Student: The target is a DUF4440 domain-containing protein from Rhodobacterales.

Target sequence: MTLDLQEFADEVVDAIRREDVDAYLSLMAVPYQIVTATESRTIEKMEGLADHFATYCKGLRQLGFEDLSHKMISTTLLGPDLAVGIYQTDLYRDDHLYVAPFRSVVTVRRGEDLKWRAVASAHTINHADWTGRMDAVSGSTNI

Starting binder sequence: SEEEQERIQLELNNGLFALVLAKIKAEESGGEEREAAEERARELIVRLYALLERYRASGADPEQVERYRETVERAIRN

In silico complex, binder last:
């Protein structure tokens, strides 16, 4: 199973476009680590990843974004079963970028079944609040 | 400066997603949790308009400022 991180990122985008939670979860593993500039969080179970995905998809709709892309900036294979990619997210409405693109890191790992899955990500925006579980309104620091 | 503009863009992006999350939380909650989420959303709206003015004042491209303003207003309405 050869790793192509751009193809992996494209599959994530396709899942988001179709709001296909099963396709999204098939690309992910738990425990899943999310890191932002202000916090780190571990999502222990697939249900939490599904909640994260649903919240993100709803957020994109509420902001009026009709399409998106993930473009790999760099990829590094750290070993036979571990890789890291830096990528840019572009969000589109009417074929225009309405907000500045933002960058993220994804860590992918090859499992015993020889499939590559994301196990961690780091984001320049506060993705950790997107699971809906945090008390973001009373105790969280937002930037 | 360009560095200041990029920092403001990051704050705008974070604020937009935080506003949407607060509104989703409010819709899914009742009682004190709902009230707290609604208060957070109001605080974020004030912050977002302040950020838009800072972005405009920084000399950002007026078309980009308008696109951010439209996105903020859509987030408020939806």
């Amino acid at each position: 199973m050869t790793l192509d991180l751009q193809e992996f990122a494209d599959e994530v985008v396709d899942a988001i476009r179709r709001e296909d939670v099963d396709a999204y979860l098939s690309l992910m593993a738990v425990p899943y680590q999310i890191v932002t500039a202000t916090e780190s969080r571990t999502i222990e179970k697939m249900e939490g990843l599904a909640d994260h995905f649903a919240t993100y998809c709803k957020g994109l709709r509420q902001l009026g974004f009709e399409d998106l892309s993930h473009k790999m900036i760099s990829t590094t294979l750290l070993g036979p079963d571990l890789a890291v990619g830096i990528y840019q997210t572009d969000l589109y409405r009417d074929d225009h970028l309405y907000v500045a693109p933002f960058r993220s890191v994804v860590t992918v790992r090859r499992g015993e079944d020889l499939k590559w899955r994301a196990v961690a990500s780091a984001h320049t925006i506060n993705h950790a609040d997107w699971t809906g579980r945090m008390d973001a309104v009373s105790g969280s620091t937002n930037i | 400066s360009e560095e200041e503009q990029e920092r403001i863009q990051l704050e705008l992006n974070n604020g937009l997603f935080a506003l949407v999350l607060a509104k989703i939380k409010a819709e899914e909650s009742g009682g004190e949790e709902r009230e707290a989420a609604e208060e957070r959303a109001r605080e974020l709206i004030v912050r977002l308009y302040a950020l838009l003015e800072r972005y405009r004042a920084s000399g950002a491209d007026p078309e980009q400022v308008e696109r951010y303003r439209e996105t903020v207003e859509r987030a408020i309405r939806n």

Tutor: Every structure and outcome here is a computed prediction, unverified by measurement.

Student: What happens with valine in place of the binder's Glu11, tryptophan in place of Ala36 and leucine in place of Arg67?

Tutor: This mutant ranks lower than the starting design, which remains the current lead. On helix 3, Leu67 still touches the target's Tyr98, but loses arginine's contact with His96 and hydrogen bond to the Leu97 backbone. Val11 picks up the target's Ile143, Trp36 makes no lasting contact, and the binder shifts, so the cause is hard to isolate.

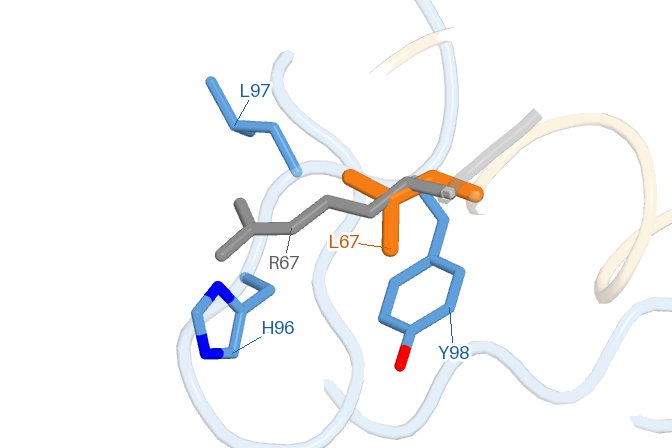
Leucine in place of Arg67 near His96, Leu97 and Tyr98, with the old side chain gray, the new one orange and target residues blue. Each close-up shows one of several predicted models, with close polar atoms joined by dashes; the text counts only contacts that most of the models share.

Student: What about glutamate in place of Gln9, glutamine in place of Leu10 and isoleucine in place of Arg74?

Tutor: Predicted affinity increases, making this the current lead. Ile74 keeps contact with the target's Leu63 and Arg93 while removing a positive charge beside that arginine, which plausibly relieves repulsion. On helix 1, Gln10 hydrogen-bonds to the target's Thr124 backbone, which leucine's side chain cannot do. Glu9 rests against the target's Ala100 as before.

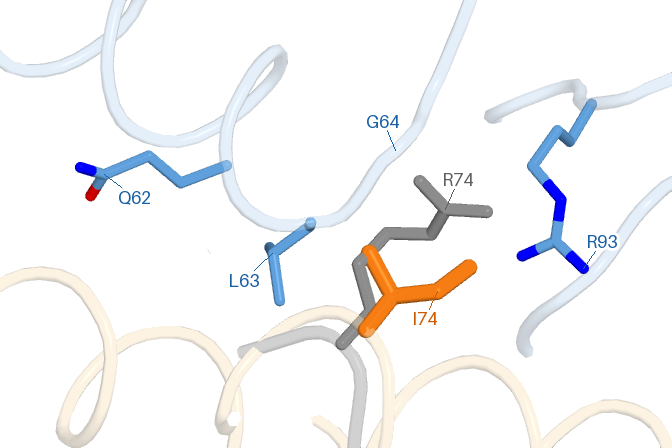
Isoleucine in place of Arg74, with the target's Gln62, Leu63, Gly64 and Arg93.

Student: And tyrosine in place of Leu21, with glutamate in place of Arg54?

Tutor: That ranks higher, and both replacements carry forward. Leu21 lies against the target's Asp129, whereas the longer tyrosine reaches Thr55 and Met134. The binder's Phe17 also gains contact with the target's Leu91. Position 54, on helix 2, stays off the interface, so tyrosine is the likelier contributor.

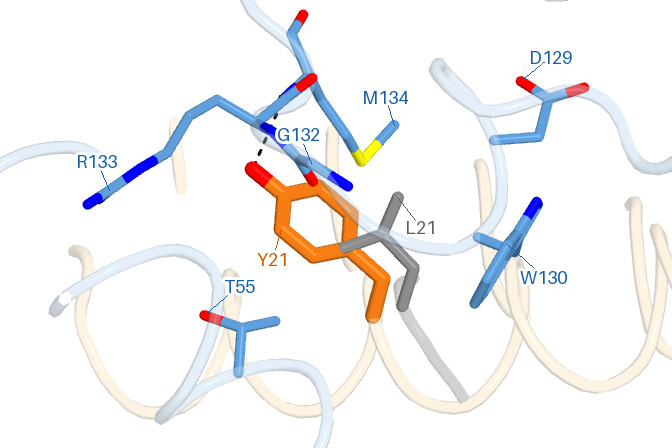
Tyrosine in place of Leu21, with the target's Thr55, Asp129, Trp130 and Met134.

Student: Suppose we have arginine in place of Glu28, glutamate in place of Arg40 and leucine in place of Val72.

Tutor: The mutant is predicted to bind better and becomes the current lead. Arg28, a long hydrogen-bond donor on helix 1, reaches the target's Thr55, where glutamate has no stable partner. Glu40 gives up arginine's contact with the target's Met134, and position 72 stays clear of the target. The binder's Gln64 also gains a hydrogen bond to the target's Tyr98 backbone, so either new bond may help.

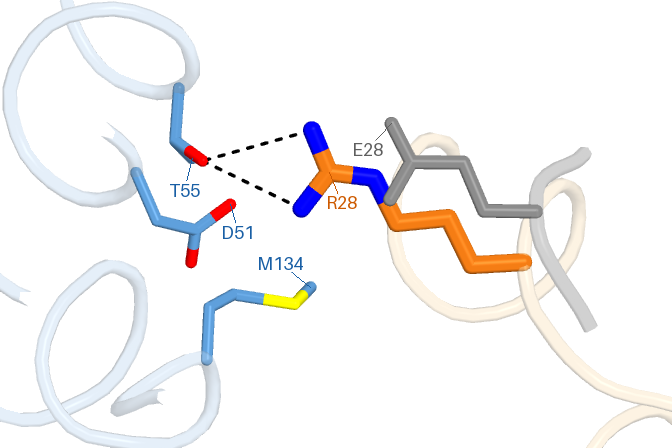
Arginine in place of Glu28, with the target's Asp51, Thr55 and Met134.

Student: How does asparagine in place of Glu40 fare, with valine in place of Ala75?

Tutor: It ranks far lower, so the current lead stays. Position 40 makes no lasting contact either way. On helix 3, Val75 presses on the target's Leu63, which alanine only grazes, and the binder's Leu16 loses that same partner. The binder's Gln64 and Glu70 lose their hydrogen bonds to the target's Tyr98, though Thr71 gains one. The extra bulk may disturb the helix's fit.

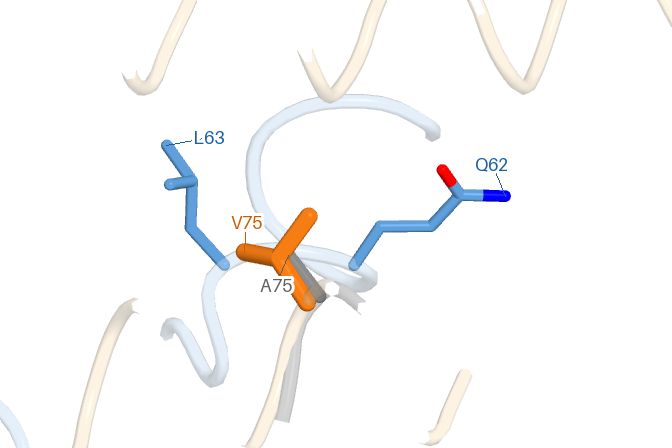
Valine in place of Ala75, with the target's Gln62 and Leu63.

Student: What about leucine in place of Phe17, methionine in place of Arg67 and aspartate in place of Glu70?

Tutor: Predicted affinity decreases sharply. Phe17, on helix 1, sits in a hydrophobic pocket formed by the target's Leu60, Leu63, Leu91, Phe102, Ile125 and Trp130. Leucine retains only Trp130, probably leaving the pocket underfilled. Met67 preserves contact with the target's Tyr98, but the shorter Asp70 loses glutamate's hydrogen bond to it.

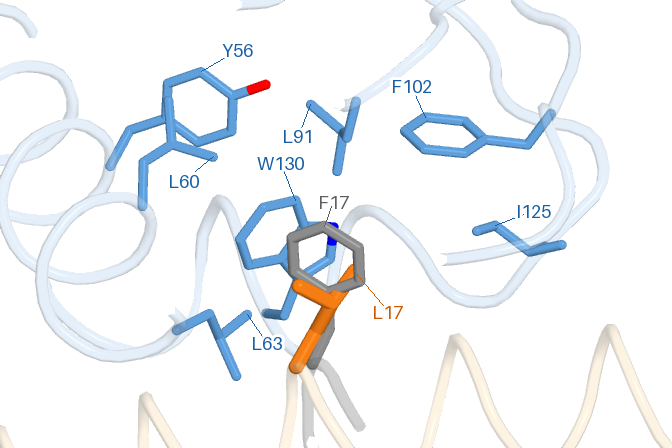
Leucine in place of Phe17, among the target's Tyr56, Leu60, Leu63, Leu91, Phe102, Ile125 and Trp130.

Student: And histidine in place of Val20, with threonine in place of Asn78?

Tutor: These are expected to reduce affinity greatly. Val20 fits against the target's helix at Gly59, Gln62 and Leu63, while the larger, more polar histidine keeps only Gly59. At the binder's end, Thr78 loses asparagine's hydrogen bond to the target's Gln62 backbone. Both replacements seem to loosen the hold on one stretch of the target.

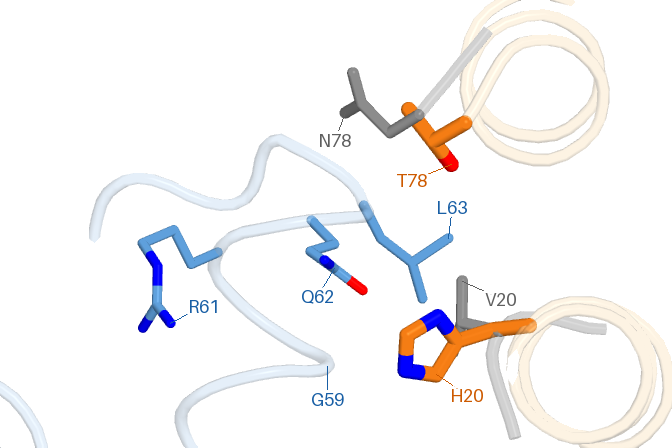
Histidine in place of Val20 and threonine in place of Asn78, with the target's Gly59, Arg61, Gln62 and Leu63.

Student: What comes of leucine in place of Glu9, asparagine in place of Lys23 and lysine in place of Glu27?

Tutor: The mutant ranks much worse. Glu27, on helix 1, forms a salt bridge with the target's Lys58, and reversing its charge removes that attraction, a plausible cause. Leu9 also nearly loses touch with the target's Ala100, while position 23 only brushes the target's Gln62 before and after.

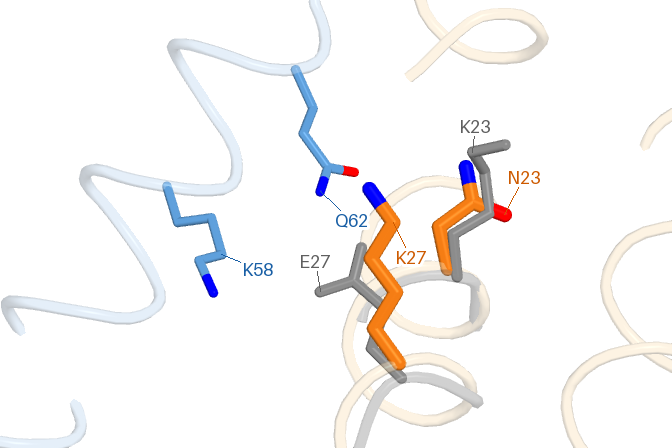
Lysine in place of Glu27 and asparagine in place of Lys23, with the target's Lys58 and Gln62.

Student: How about tyrosine in place of Asn13, asparagine in place of Phe17 and arginine in place of Glu40?

Tutor: It is predicted to bind far worse. Polar Asn17 keeps only the target's Trp130. Tyr13 reaches pocket residues, including Leu91, Phe102 and Ile125, but sacrifices asparagine's hydrogen bond to the target's Ala100 backbone. Arg40 finds no stable partner. A ring supplied from one helical turn away apparently cannot make up for these losses.

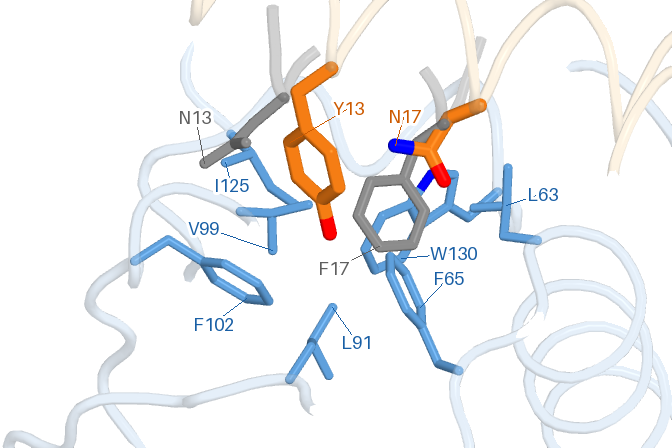
Asparagine in place of Phe17 and tyrosine in place of Asn13, with the target's Leu91, Phe102, Ile125 and Trp130.

Student: And arginine in place of Leu16, valine in place of Phe17 and asparagine in place of Ala75?

Tutor: This ranks far below the current lead. Arg16 trades hydrophobic contact with the target's Leu63 for a hydrogen bond to Tyr98, bringing positive charge near Arg93. Val17 holds only Leu63 and Trp130 in the pocket, and Asn75 merely skims the target's Gln62. The binder shifts, and its Asn13 loses the bond to Ala100. Repulsion and poor pocket filling could both contribute.

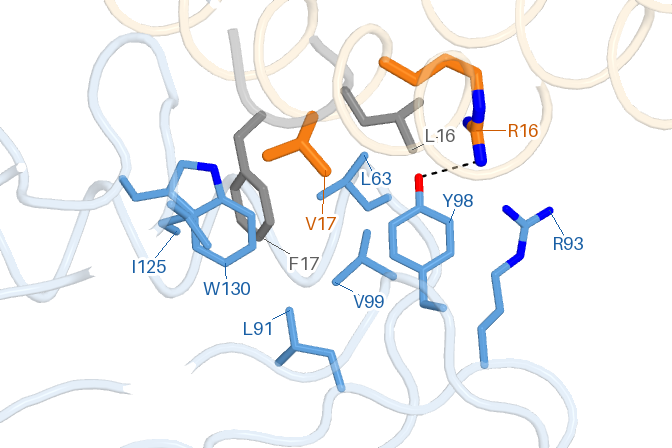
Valine in place of Phe17 and arginine in place of Leu16, with the target's Leu63, Arg93, Tyr98 and Trp130.

Student: What of leucine in place of Gln10, glycine in place of Asn14 and isoleucine in place of Ala75?

Tutor: There is a large decrease in predicted affinity. Leu10 and Gly14 forfeit hydrogen bonds to the target's backbone at Thr124 and Asn126, and glycine tends to destabilize helices. Ile75, like valine earlier, meets the target's Leu63 while the binder's Leu16 loses it, again suggesting crowding.

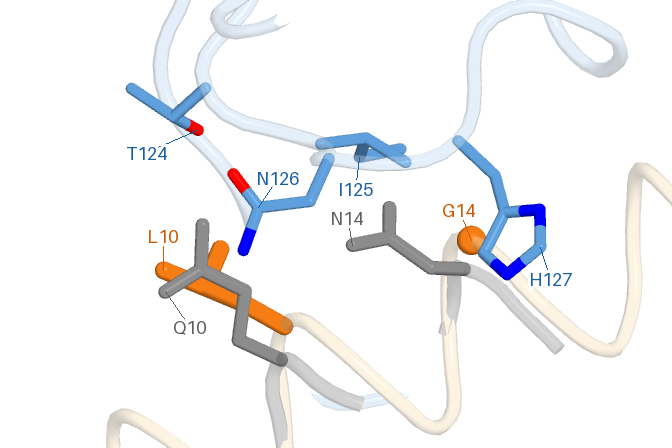
Glycine in place of Asn14 and leucine in place of Gln10, with the target's Thr124, Ile125, Asn126 and His127.

Student: Suppose we have tyrosine in place of Leu16, phenylalanine in place of Tyr21 and lysine in place of Arg28.

Tutor: The mutant ranks much lower. In the current lead, Tyr21 lies against the target's Asp129, Trp130 and Met134 and hydrogen-bonds to the Asp129 backbone. Phenylalanine, lacking the hydroxyl, loses that bond and settles against Thr55, His127, Trp130 and Thr131. Lys28 keeps the charge but loses the bond to Thr55. Tyr16 retains the target's Leu63 and adds Val99, so the lost bonds are the more obvious suspects.

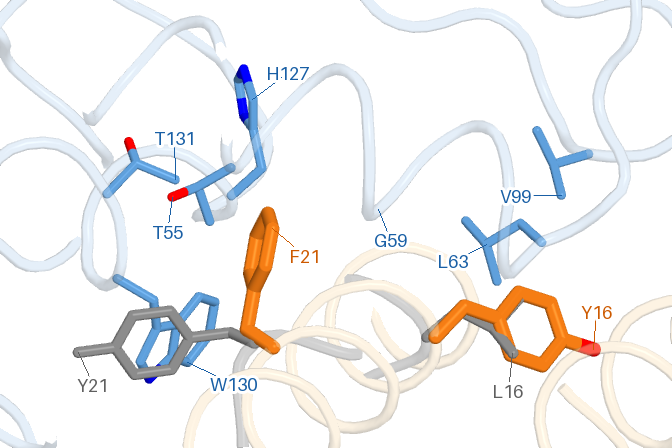
Phenylalanine in place of Tyr21 and tyrosine in place of Leu16, with the target's Thr55, Leu63, Val99 and Trp130.

Student: What about tyrosine in place of both Arg28 and Arg67, with alanine in place of Ile74?

Tutor: That is expected to reduce affinity severely. The replacements alter residues that meet the target's Thr55, Tyr98, Leu63 and Arg93. The mutant's placement on the target is too uncertain for its contacts to explain the result.

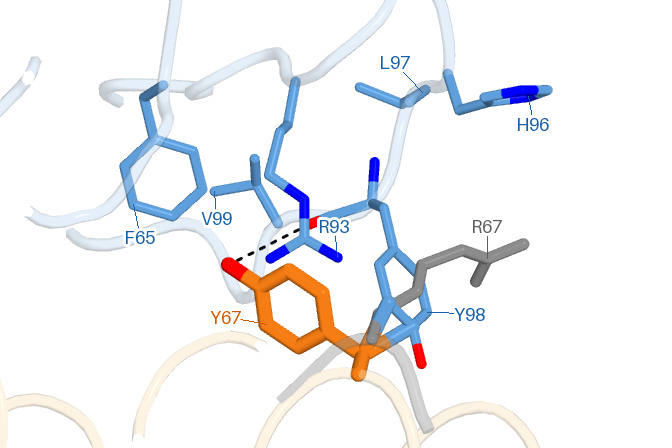
Tyrosine in place of Arg67, with the target's Arg93, His96, Leu97 and Tyr98.

Student: And arginine in place of Lys23, proline in place of Glu40 and alanine in place of Glu70?

Tutor: It ranks worse. Ala70 cannot form glutamate's hydrogen bond to the target's Tyr98 and scarcely reaches that residue. Arg23 and Pro40 make no lasting target contact, though proline could strain helix 2.

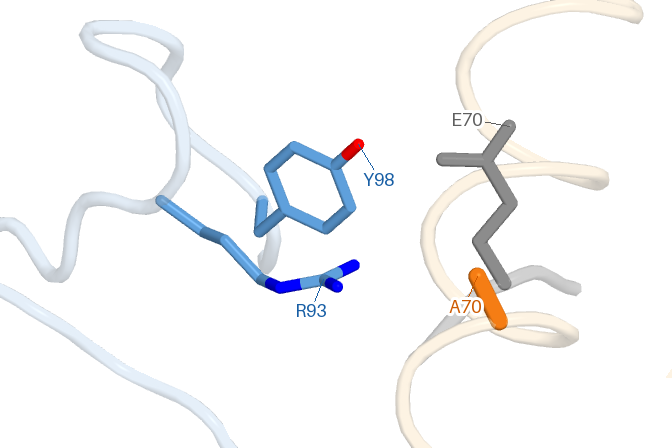
Alanine in place of Glu70, with the target's Arg93 and Tyr98.

Student: How does glycine in place of Tyr21 do, with glutamate in place of Arg28 and glutamine in place of Arg67?

Tutor: Predicted affinity decreases steeply. Gly21 gives up tyrosine's hydrogen bond and nearly all its packing around the target's Trp130, and Glu28 loses Thr55. Gln67 trades the target's Tyr98 for a hydrogen bond to Arg93, which apparently fails to compensate.

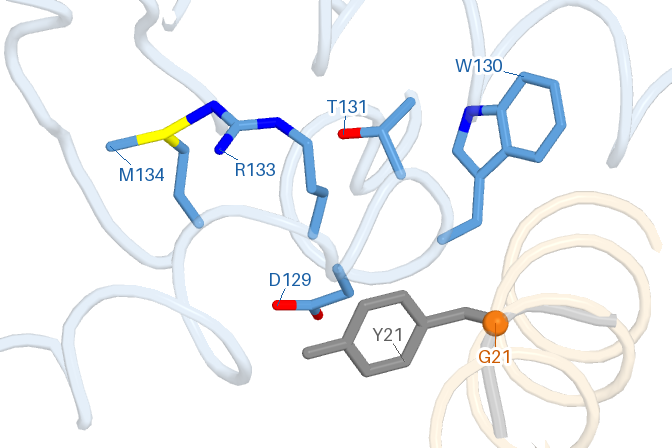
Glycine in place of Tyr21, with the target's Asp129, Trp130 and Met134.

Student: What about asparagine in place of Gln10 and threonine in place of Ser29?

Tutor: The ranking is essentially unchanged, and the current lead stands. The shorter Asn10 loses the hydrogen bond to the target's Thr124, while loop position 29 stays off the interface. That bond therefore seems to matter little.

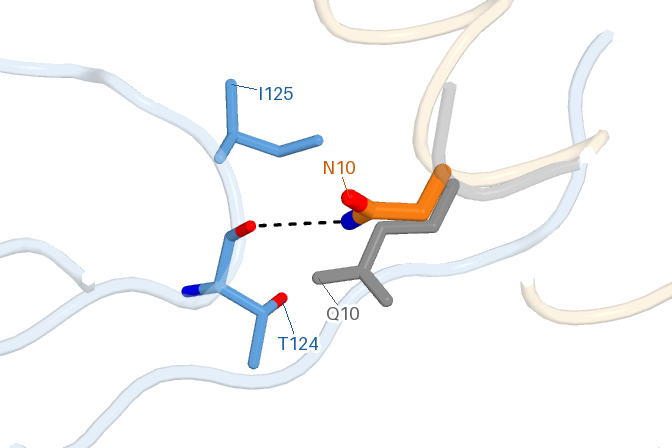
Asparagine in place of Gln10, with the target's Thr124 and Ile125.

Student: Which design is best overall?

Tutor: The fourth mutant, which ranks far higher than the start and has a confidently predicted interface. It carries Glu9, Gln10, Tyr21, Arg28, Glu40, Glu54, Leu72 and Ile74.

Its sequence is: SEEEQERIEQELNNGLFALVYAKIKAERSGGEEREAAEEEARELIVRLYALLEEYRASGADPEQVERYRETLEIAIRN

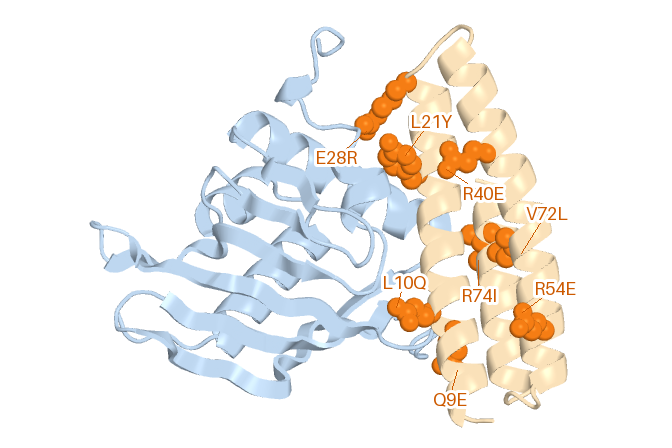
The final complex, with the target pale blue, the binder pale orange and side chains that differ from the start as orange spheres.

Student: What does this target want from a binder?

Tutor: Replacements come in groups, so individual roles are inferred. The predictions favor an aromatic Phe17 filling the target's hydrophobic pocket, with aliphatic Leu16, Val20 and Ile74 around the target's Leu63, and a small alanine at binder position 75.

Around that core, they favor Tyr21 for both its ring and its bond to the target's Asp129, acidic Glu27 opposite Lys58, Arg28 reaching Thr55, and Arg67 and Glu70 beside Tyr98. The binder's Asn13, Asn14 and Asn78 supply amides that bond to the target's backbone, while position 10 accepts either glutamine or asparagine.

They disfavor smaller residues at 17, added bulk at 20 or 75, shortening Glu70, reversing the charge at 27, and positive charge at 16 or 74, close to the target's Arg93.